Target, a DUF2288 family protein from Verrucomicrobiaceae: MSGPDDDKLRYQMLGDDGLTEEERLKKYTGPVSYDYLLGPLRNGVLVVVHEALDLAEVGMAFIRDDRKRVQAWLDEELLVKADEETFEKREGPEAYTAVVVSPFVLVR

Starting nanobody, numbered sequentially along the chain: QVQLQESGGGLVQAGGSLRLSCAASGSISSTAAMGWYRQAPGKQREFVAISFRSFSFYAGSVKGRFTISRDNAKNTVYLQMNSLEPEDTAVYYCNVWNNGRQYWGQGTQVTVSA

Here is the predicted structure of the unmutated complex.
């Protein structure tokens, strides 16, 4: 159970909590609702990941700046930046699985 | 802590080009994302482009016409806007995502006449 001390530690996590981006990635993968995705969608930082890809592997490629892999996935349309006009709304609190690599949210 | 100064806006004829610049001052992480958003009168602010490390992403409406680039030594992001259309008329805002926080510039007006 987290309390007020977690808020202070959470603030330190913005830069110096001792966790690598890899460790944060594993912590920040989970099911989300459409409403959770509205901010990232409107801000242009929501990326749809094809079901053939491992979501965590894509997240790590972003973190490691693996240009070749990311570009290959984009060229094959296995990664697609979500468009507010075409992004399909799904019902339910766990309609999507997301990984956060700030500022991006990777979703399927 | 992060201050953003946009420049390069103005009036341009349809089909023309403009280059926007945004200089960031203060402490910026080497992994900060820098980008551009725009807001036309009566509309919500919309995404234009973002640069993160070696990646760039664009709104569908500007892909192929606009190019984002950055000079990390100067903490400056650029938006080269080609083949401008009247629909590109808006206030363009520079945006930085630094250490989990979002910072905005004051905006620069771009007006594209027919």
């Amino acid at each position: 159970m987290s309390g007020p001390d977690d808020d202070k530690l959470r603030y330190q996590m913005l830069g110096d909590d001792g966790l690598t981006e890899e460790e944060r990635l594993k912590k920040y993968t989970g099911p989300v609702s459409y409403d959770y995705l509205l901010g990232p969608l409107r801000n242009g930082v929501l990326v749809v990941v094809h079901e053939a890809l491992d979501l965590a592997e894509v997240g790590m490629a972003f973190i490691r700046d693996d240009r070749k892999r990311v570009q290959a996935w984009l060229d094959e349309e296995l990664l697609v930046k979500a468009d507010e006009e075409t992004f399909e709304k799904r019902e339910g609190p766990e309609a999507y699985t997301a990984v956060v690599v700030s500022p991006f949210v990777l979703v399927r | 802590q992060v201050q953003l100064q946009e420049s390069g806006g103005g009036l341009v004829q349809a089909g023309g080009s403009l280059r926007l610049s945004c200089a960031a001052s203060g402490s910026i992480s080497s992994t900060a994302a820098m980008g551009w958003y725009r807001q036309a009168p009566g509309k919500q602010r919309e995404f234009v482009a973002i640069s993160f490390r070696s990646f760039s992403f664009y709104a569908g409406s500007v892909k192929g016409r606009f190019t984002i680039s950055r000079d990390n030594a100067k903490n400056t992001v650029y938006l080269q806007m080609n083949s401008l259309e009247p629909e590109d008329t808006a206030v363009y805002y520079c945006n930085v995502w630094n250490n989990g926080r979002q910072y905005w510039g004051q905006g620069t007006q771009v007006t594209v006449s027919a």

Every structure and every binding outcome on this page is computed from modelled complexes of the two chains; nothing here is measured.

## Design 1: F55L + F57Y

Mutant F55L + F57Y; the target binding is predicted to be diminished. The starting nanobody stays the current lead. Both residues sit in the binder's CDR2. F55 packs against the target's F62, D65 and V70, while L55 rests on R67 and V70. F57 touches F62, K81 and F104, and Y57 keeps only the last two. The pair therefore gives up both of its contacts with F62. One plausible reason is that tyrosine's polar hydroxyl sits poorly in a largely nonpolar spot, but the design can't separate the two mutations.

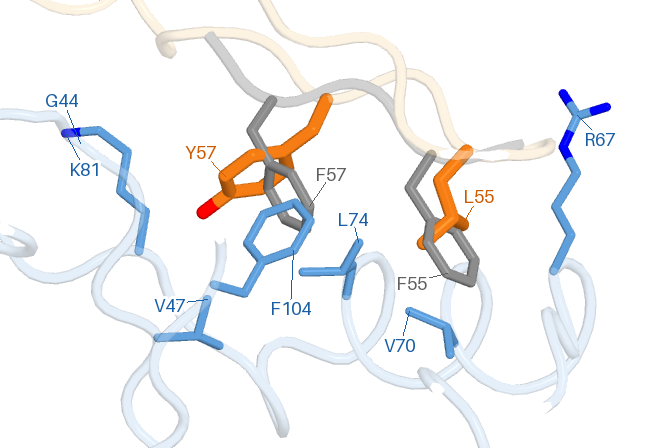
Close-up of F55L and F57Y, with the old side chains gray, the new ones orange and target residues including R67, V70, K81 and F104 blue. Throughout, dashed lines are the polar contacts of just the one model drawn; the discussion ignores those that don't recur across predictions.

## Design 2: F57Y + W97F

Record for F57Y with W97F. Predicted outcome: a large loss of affinity. The current lead is unchanged. F57, in CDR2, packs on the target's F62, K81 and F104; W97, in CDR3, covers N43 and P103. The model finds no reliable placement for the double mutant, so there are no new contacts to compare. Phenylalanine is smaller than tryptophan and lacks its ring nitrogen, so W97F may leave N43 and P103 less well covered. How the loss divides between the two positions is unknown.

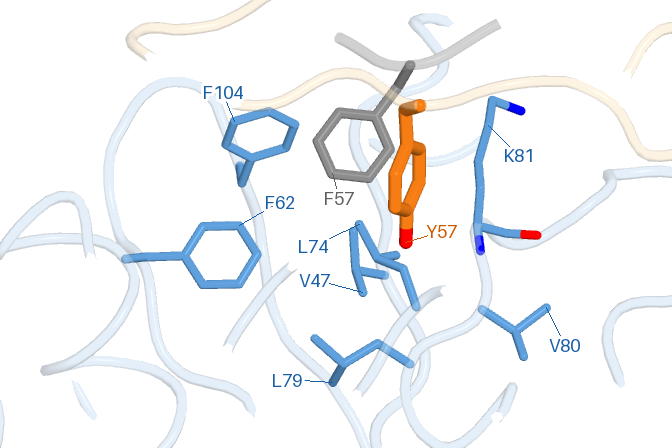
Close-up of F57Y, with target residues including F62, L74, K81 and F104.

## Design 3: R53K + N99D

If the binder undergoes R53K and N99D, its complex with the target is expected to form more readily. Both mutations are carried forward in the new current lead. R53, in CDR2, hydrogen-bonds through its side chain to the backbone of the target's I63 and packs on D65. K53 keeps both contacts and adds a hydrogen bond to the backbone of F62. Lysine also preserves the positive charge beside acidic D65, which probably helps the swap to be tolerated. N99, in CDR3, has no steady target contact before or after it becomes aspartate, so its share in the gain is unclear.

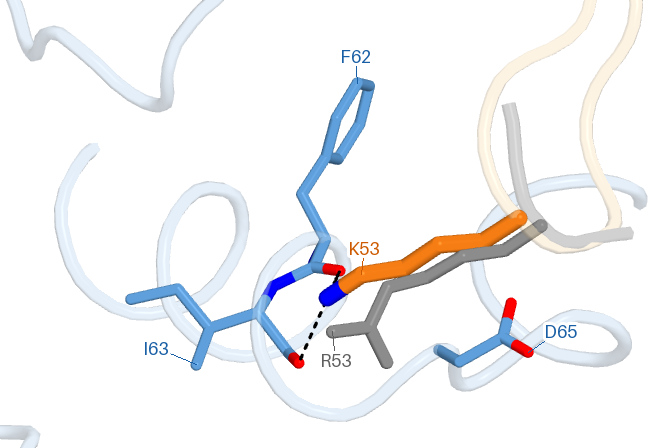
Close-up of R53K beside target residues F62, I63 and D65.

## Design 4: T31S + F55L

Here T31S with F55L is predicted to raise binding. The current lead now includes both. In CDR2, F55 packs on the target's F62, D65, D66, R67 and V70. The smaller L55 keeps F62, R67 and V70 but leaves the two aspartates. A plausible reading is that a compact, greasy side chain suits F62 and V70 without crowding the acidic pair. T31, in CDR1, touches nothing steadily on the target, and neither does S31. F55L also appears in design 1, where it comes with F57Y and the prediction goes the other way, so the company a mutation keeps matters.

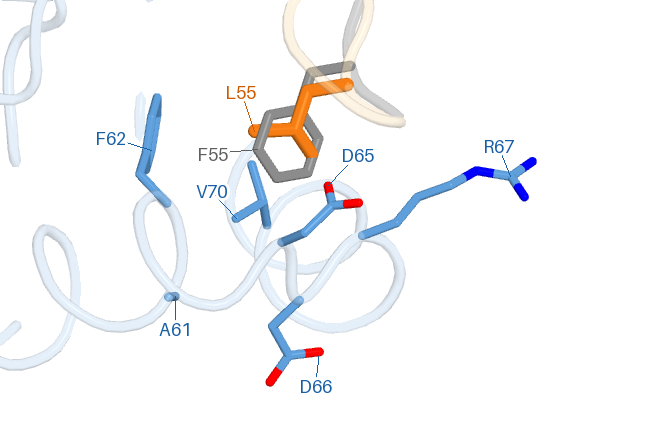
Close-up of F55L, with target residues including F62, D65, D66, R67 and V70.

## Design 5: A32S + N98L + R101V

Re: A32S, N98L and R101V on this binder — it is predicted to bind the target more tightly. All three join the current lead. A32 is in CDR1; N98 and R101 are in CDR3. None of them has a steady contact with the target, and their replacements don't gain one. The changes appear at neighbors instead: W97 now also packs on the target's V45, while S54 no longer packs on R67. Those small shifts don't clearly explain the improvement, and the three mutations can't be ranked against each other.

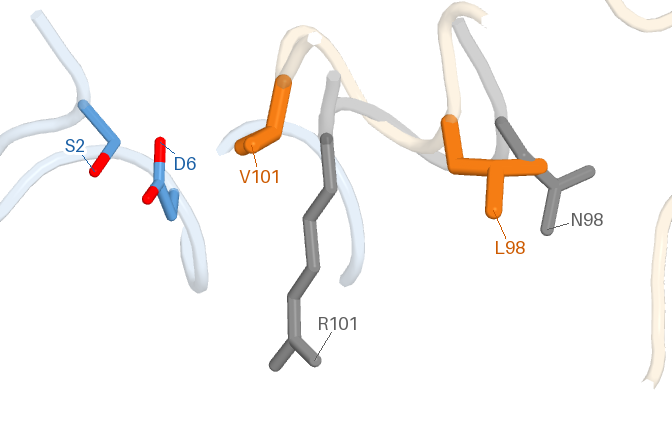
Close-up of N98L and R101V near target residues S2 and D6, with the old binder laid onto the new pose.

## Design 6: I50G + K53L

Mutant I50G + K53L; the target binding is predicted to be greatly diminished. The current lead stands. Both positions are in CDR2. I50 packs on the target's F104, and K53 hydrogen-bonds to the backbone of I63 while packing on D65. The mutant has no trustworthy modelled pose, so its contacts can't be read. Glycine has no side chain to offer F104, and leucine has neither a charge nor a hydrogen-bonding group for the I63 and D65 region. Either loss could matter.

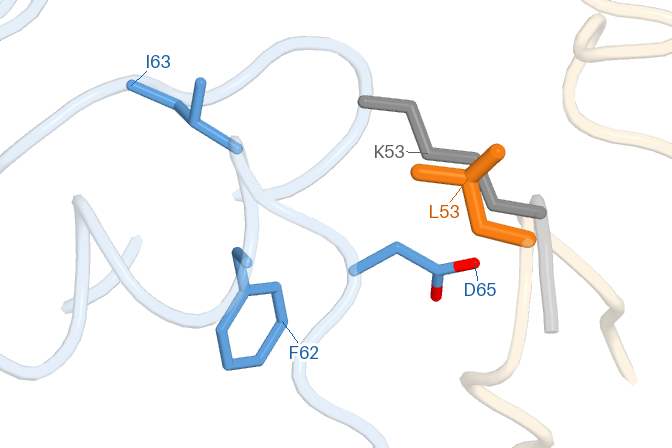
Close-up of K53L near target residues F62, I63 and D65, with the variant laid onto the earlier design's pose.

## Design 7: F57Y + V101I

Record for F57Y with V101I. Predicted outcome: a large loss of affinity. Neither mutation is kept. In the current lead, F57 in CDR2 packs on the target's F62, L74 and F104. Y57 holds L74 and F104, gains K81 and loses F62. V101, in CDR3, makes no steady contact, and I101 makes none either. Nearby, F47 drops N43, W97 drops V45, and L55 trades R67 for F104, while S54 picks up R67. Tyrosine's hydroxyl is again a likely poor fit among nonpolar side chains, though V101I can't be excluded as a contributor.

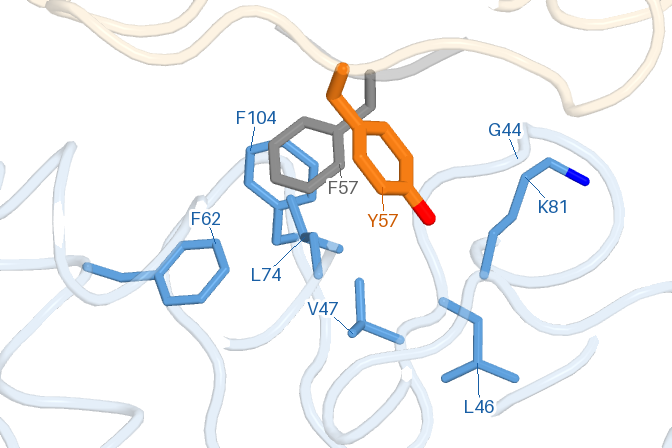
Close-up of F57Y, with target residues including F62, L74, K81 and F104.

## Design 8: K53I + F57M

If the binder undergoes K53I and F57M, its complex with the target is expected to form much less readily. The current lead remains in place. In CDR2, K53 bonds to the backbone of the target's I63 and sits against D65; F57 packs on F62, L74 and F104. The modelled pose of the mutant is too uncertain to show what replaces these contacts. Isoleucine removes the positive charge near D65, and methionine is nonpolar but not aromatic. Both changes are plausible causes, and the design doesn't choose between them.

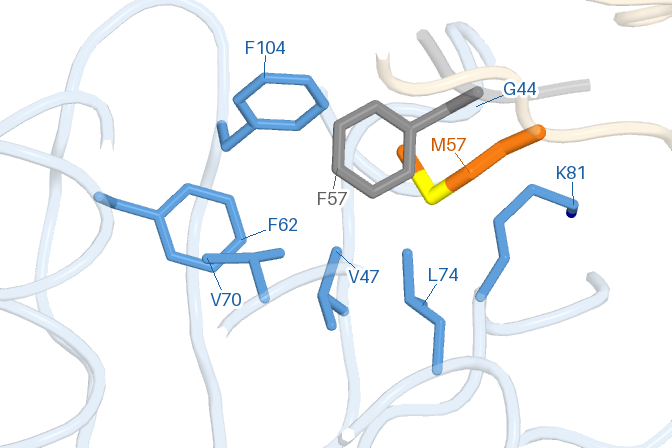
Close-up of F57M, with target residues including F62, V70, L74 and F104.

## Design 9: F57L + D99Y

Here F57L with D99Y is predicted to lower binding. The current lead is retained. F57, in CDR2, packs on the target's F62, L74 and F104; L57 still reaches L74 and F104 but not F62. In CDR3, D99 has no steady contact, whereas Y99 packs on G15. S54 also gains packing on R67. Two added contacts don't rescue the design. Leucine is greasy enough for this spot, but it is smaller than phenylalanine and has no ring, which may be why F62 goes uncovered.

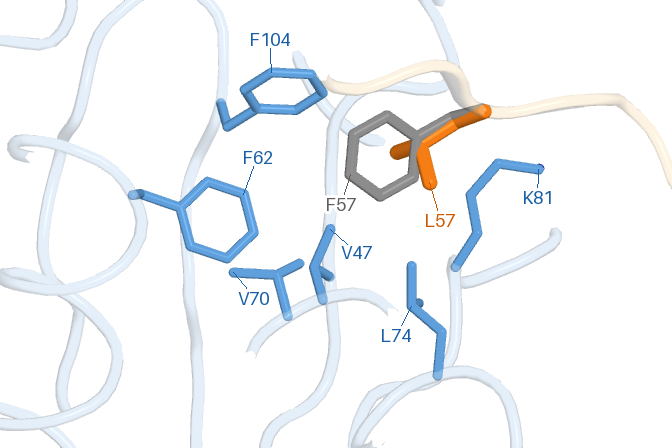
Close-up of F57L, with target residues including F62, L74 and F104.

## Design 10: S54A + F57Y + Y58E

Re: S54A, F57Y and Y58E on this binder — it is predicted to bind the target far more loosely. None of the three is carried forward. All are in CDR2. S54 hydrogen-bonds to the target's D65 through both its backbone and its side chain, F57 packs on F62, L74 and F104, and Y58 only grazes K81. The mutant's placement is unreliable, so the new contacts are unknown. Alanine certainly lacks the hydroxyl that serves D65, which is one likely cost. The negative charge of E58 might have been expected to suit K81, yet it doesn't save the combination.

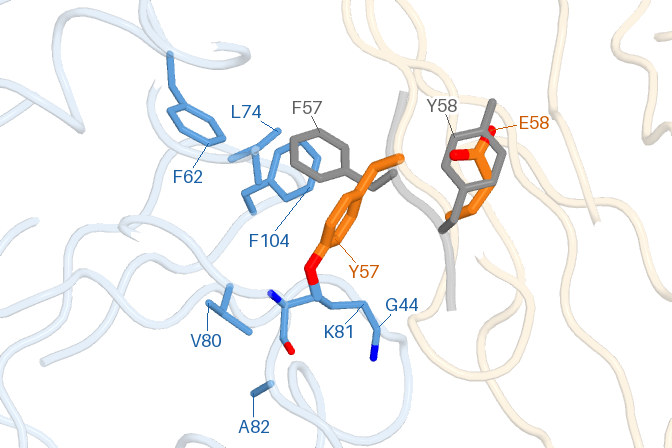
Close-up of F57Y and Y58E, with target residues including F62, L74, K81 and F104.

## Design 11: F52L + K53Y + F57Q

Mutant F52L + K53Y + F57Q; the target binding is predicted to be greatly diminished. The current lead holds. Three neighboring CDR2 contacts change at once: F52 on the target's P103 and F104, K53 on I63 and D65, and F57 on F62, L74 and F104. No dependable pose emerges. Glutamine is polar where F57 meets a mostly nonpolar surface, and tyrosine lacks lysine's positive charge. These are reasonable suspects, but the loss belongs to the set as a whole.

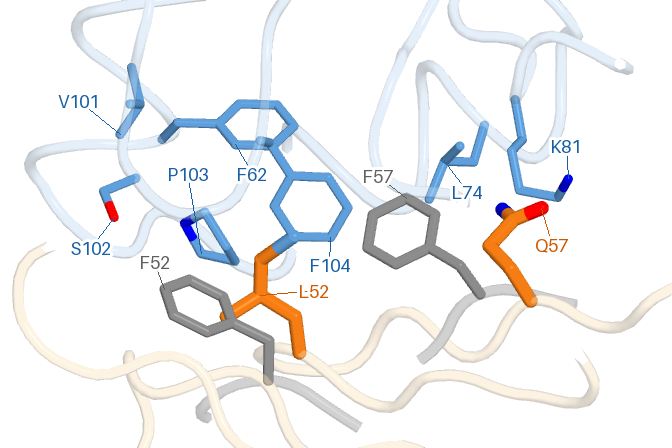
Close-up of F52L and F57Q, with target residues including F62, L74, P103 and F104.

## Design 12: I50L + F52L + G100Y

Record for I50L with F52L and G100Y. Predicted outcome: a large loss of affinity. The current lead doesn't change. I50 and F52, in CDR2, both pack on the target's F104, and F52 also covers P103. G100, in CDR3, has no steady target contact. The model can't place the mutant with confidence. I50L is a mild change of shape, while F52L removes an aromatic ring that faces F104 and P103. G100Y puts a bulky side chain where there was none, so it may also disturb the loop.

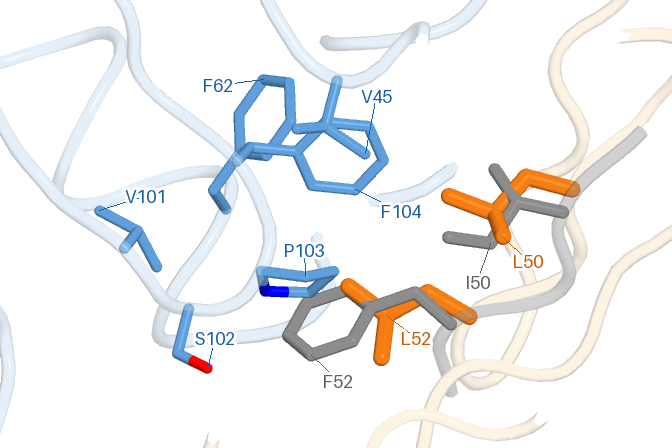
Close-up of I50L and F52L, with target residues including V101, P103 and F104.

## Design 13: K53H + L55I + F57L

If the binder undergoes K53H, L55I and F57L, its complex with the target is expected to form less readily. The current lead is kept. In CDR2, H53 still packs on the target's D65 but loses the hydrogen bond to the backbone of I63. I55 keeps F62 and V70, and swaps R67 for F104. L57 keeps L74 and F104 but loses F62. S54 gains R67. Histidine is usually mostly uncharged near neutral pH, so it may serve D65 less well than lysine; the other two changes could contribute as well.

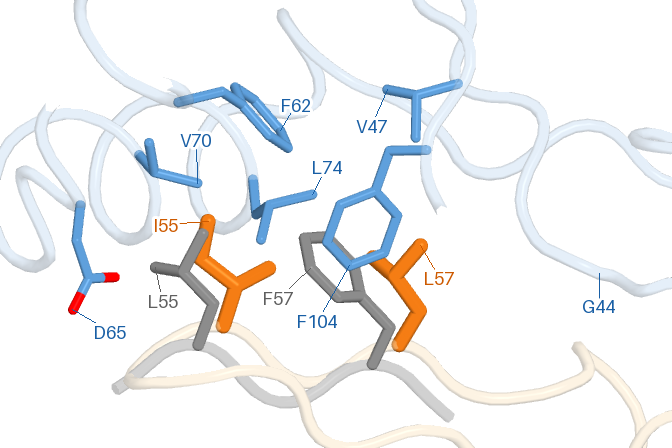
Close-up of L55I and F57L, with target residues including F62, V70, L74 and F104.

## Design 14: K53E + D99W + Q102H

Here K53E with D99W and Q102H is predicted to lower binding by a wide margin. The current lead survives. K53, in CDR2, hydrogen-bonds to the backbone of the target's I63 and packs on D65. In CDR3, D99 has no steady contact and Q102 lightly brushes N43. The mutant's pose is too doubtful to interpret. The clearest concern is charge: E53 would place a negative group near acidic D65, where repulsion is likely. The two CDR3 mutations still can't be cleared.

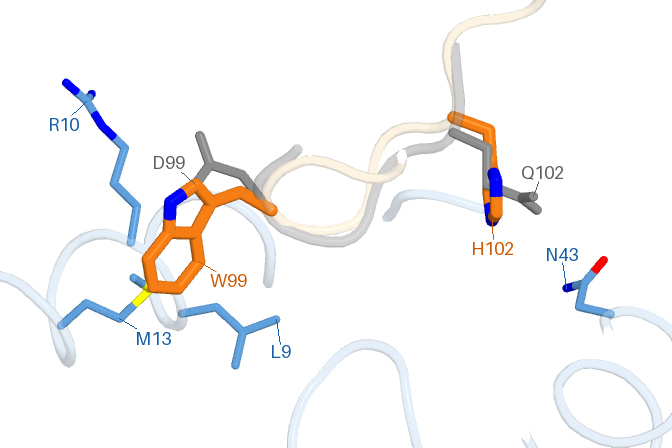
Close-up of D99W and Q102H near target residues L9, R10, M13 and N43, with the variant laid onto the earlier design's pose.

## Design 15: A59Y + W97Y

Re: A59Y and W97Y on this binder — it is predicted to bind the target far more loosely. Neither enters the current lead. W97, in CDR3, packs on the target's N43, V45 and P103; Y97 keeps only P103. A59, at the end of CDR2, makes a marginal contact with K81, and Y59 makes no steady one. Tyrosine is aromatic but smaller than tryptophan, which may explain why it covers less of this surface. A59Y could add to the loss.

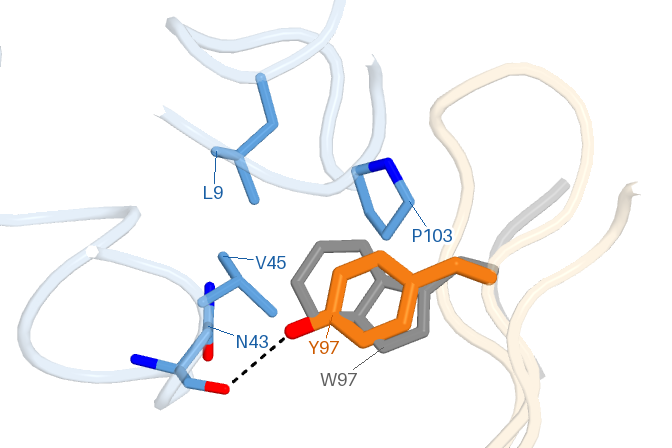
Close-up of W97Y beside target residues L9, N43, V45 and P103.

## Design 16: A33Y + F57W

Mutant A33Y + F57W; the target binding is predicted to be greatly diminished. The current lead is untouched. A33, in CDR1, packs on the target's P103, and Y33 adds V45 and F104. In CDR2, W57 keeps F62, L74 and F104 and adds V47. Elsewhere, Q44 meets E85, F52 reaches F62, and K63 forms a salt bridge with D75. But the whole pose shifts: Y37 loses its hydrogen bond to the backbone of N43 and its packing there, and F47 leaves N43 too. The added bulk probably forces the shift, and the new contacts don't compensate.

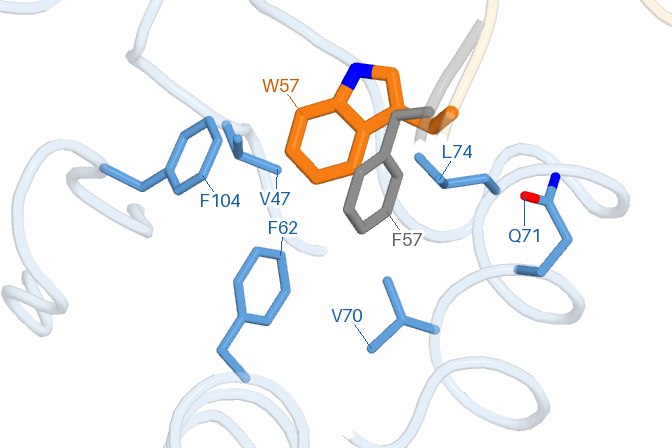
Close-up of F57W, with target residues including V47, F62, L74 and F104 and the old binder laid onto the new pose.

## Design 17: I50G + L55Y + F57D

Record for I50G with L55Y and F57D. Predicted outcome: a large loss of affinity. The current lead stays as it is. All three positions lie in CDR2: I50 packs on the target's F104, L55 on F62, R67 and V70, and F57 on F62, L74 and F104. No pose of the mutant can be trusted. Glycine strips away a nonpolar side chain, and aspartate puts a charge against a greasy surface; both are likely to hurt. L55Y is bulkier and more polar, but its own effect is hidden.

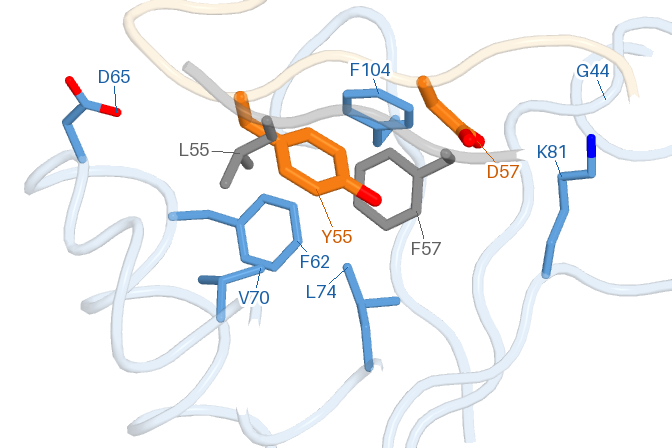
Close-up of L55Y and F57D, with target residues including F62, V70, L74 and F104.

## Final design and what this target wants

The best design overall is the lead from design 5, which carries T31S, A32S, R53K, F55L, N98L, N99D and R101V. It is predicted to bind far better than the starting nanobody, and its modelled interface is confident.

Final nanobody: QVQLQESGGGLVQAGGSLRLSCAASGSISSSSAMGWYRQAPGKQREFVAISFKSLSFYAGSVKGRFTISRDNAKNTVYLQMNSLEPEDTAVYYCNVWLDGVQYWGQGTQVTVSA

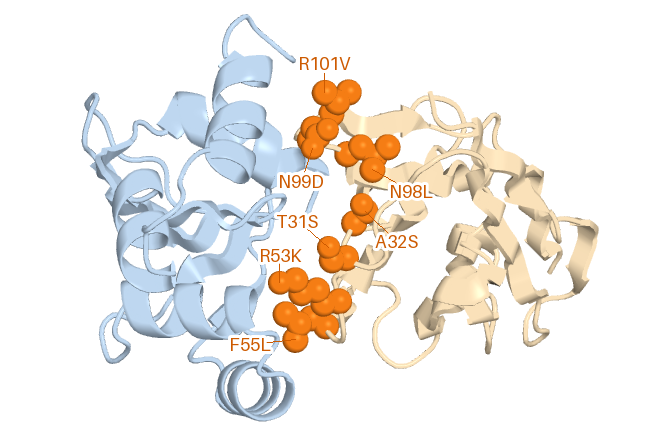
The whole final complex, target pale blue and binder pale orange, with the side chains that differ from the start shown as orange spheres.

The predictions favor a nonpolar CDR2 surface against the target's F62, V70, L74 and F104, with a polar, positively charged edge near I63 and D65. Position 57 is best left as phenylalanine: tyrosine, methionine, leucine, glutamine, tryptophan and aspartate all appear in losing designs, though never alone. At 55, leucine is in the final design, while isoleucine and tyrosine occur only in losing combinations. I50 and F52 also appear worth keeping as they are.

Position 53 favors a long, positively charged side chain. Lysine is in the lead, and leucine, isoleucine, tyrosine, histidine and glutamate all come with losses. S54 is worth keeping for its hydrogen bonds to D65, although its one replacement is tested in company.

Around N43, V45 and P103, the predictions favor W97's large aromatic side chain over phenylalanine or tyrosine, again with partner mutations present. Y37 and F47 are never mutated, but both lose contact with N43 in the shifted pose of design 16, so extra bulk at 33 and 57 together is best avoided.

Away from the direct contacts, S31, S32, L98, D99 and V101 come along with predicted gains. The contacts don't show why, so they are better treated as a working set than as separate rules.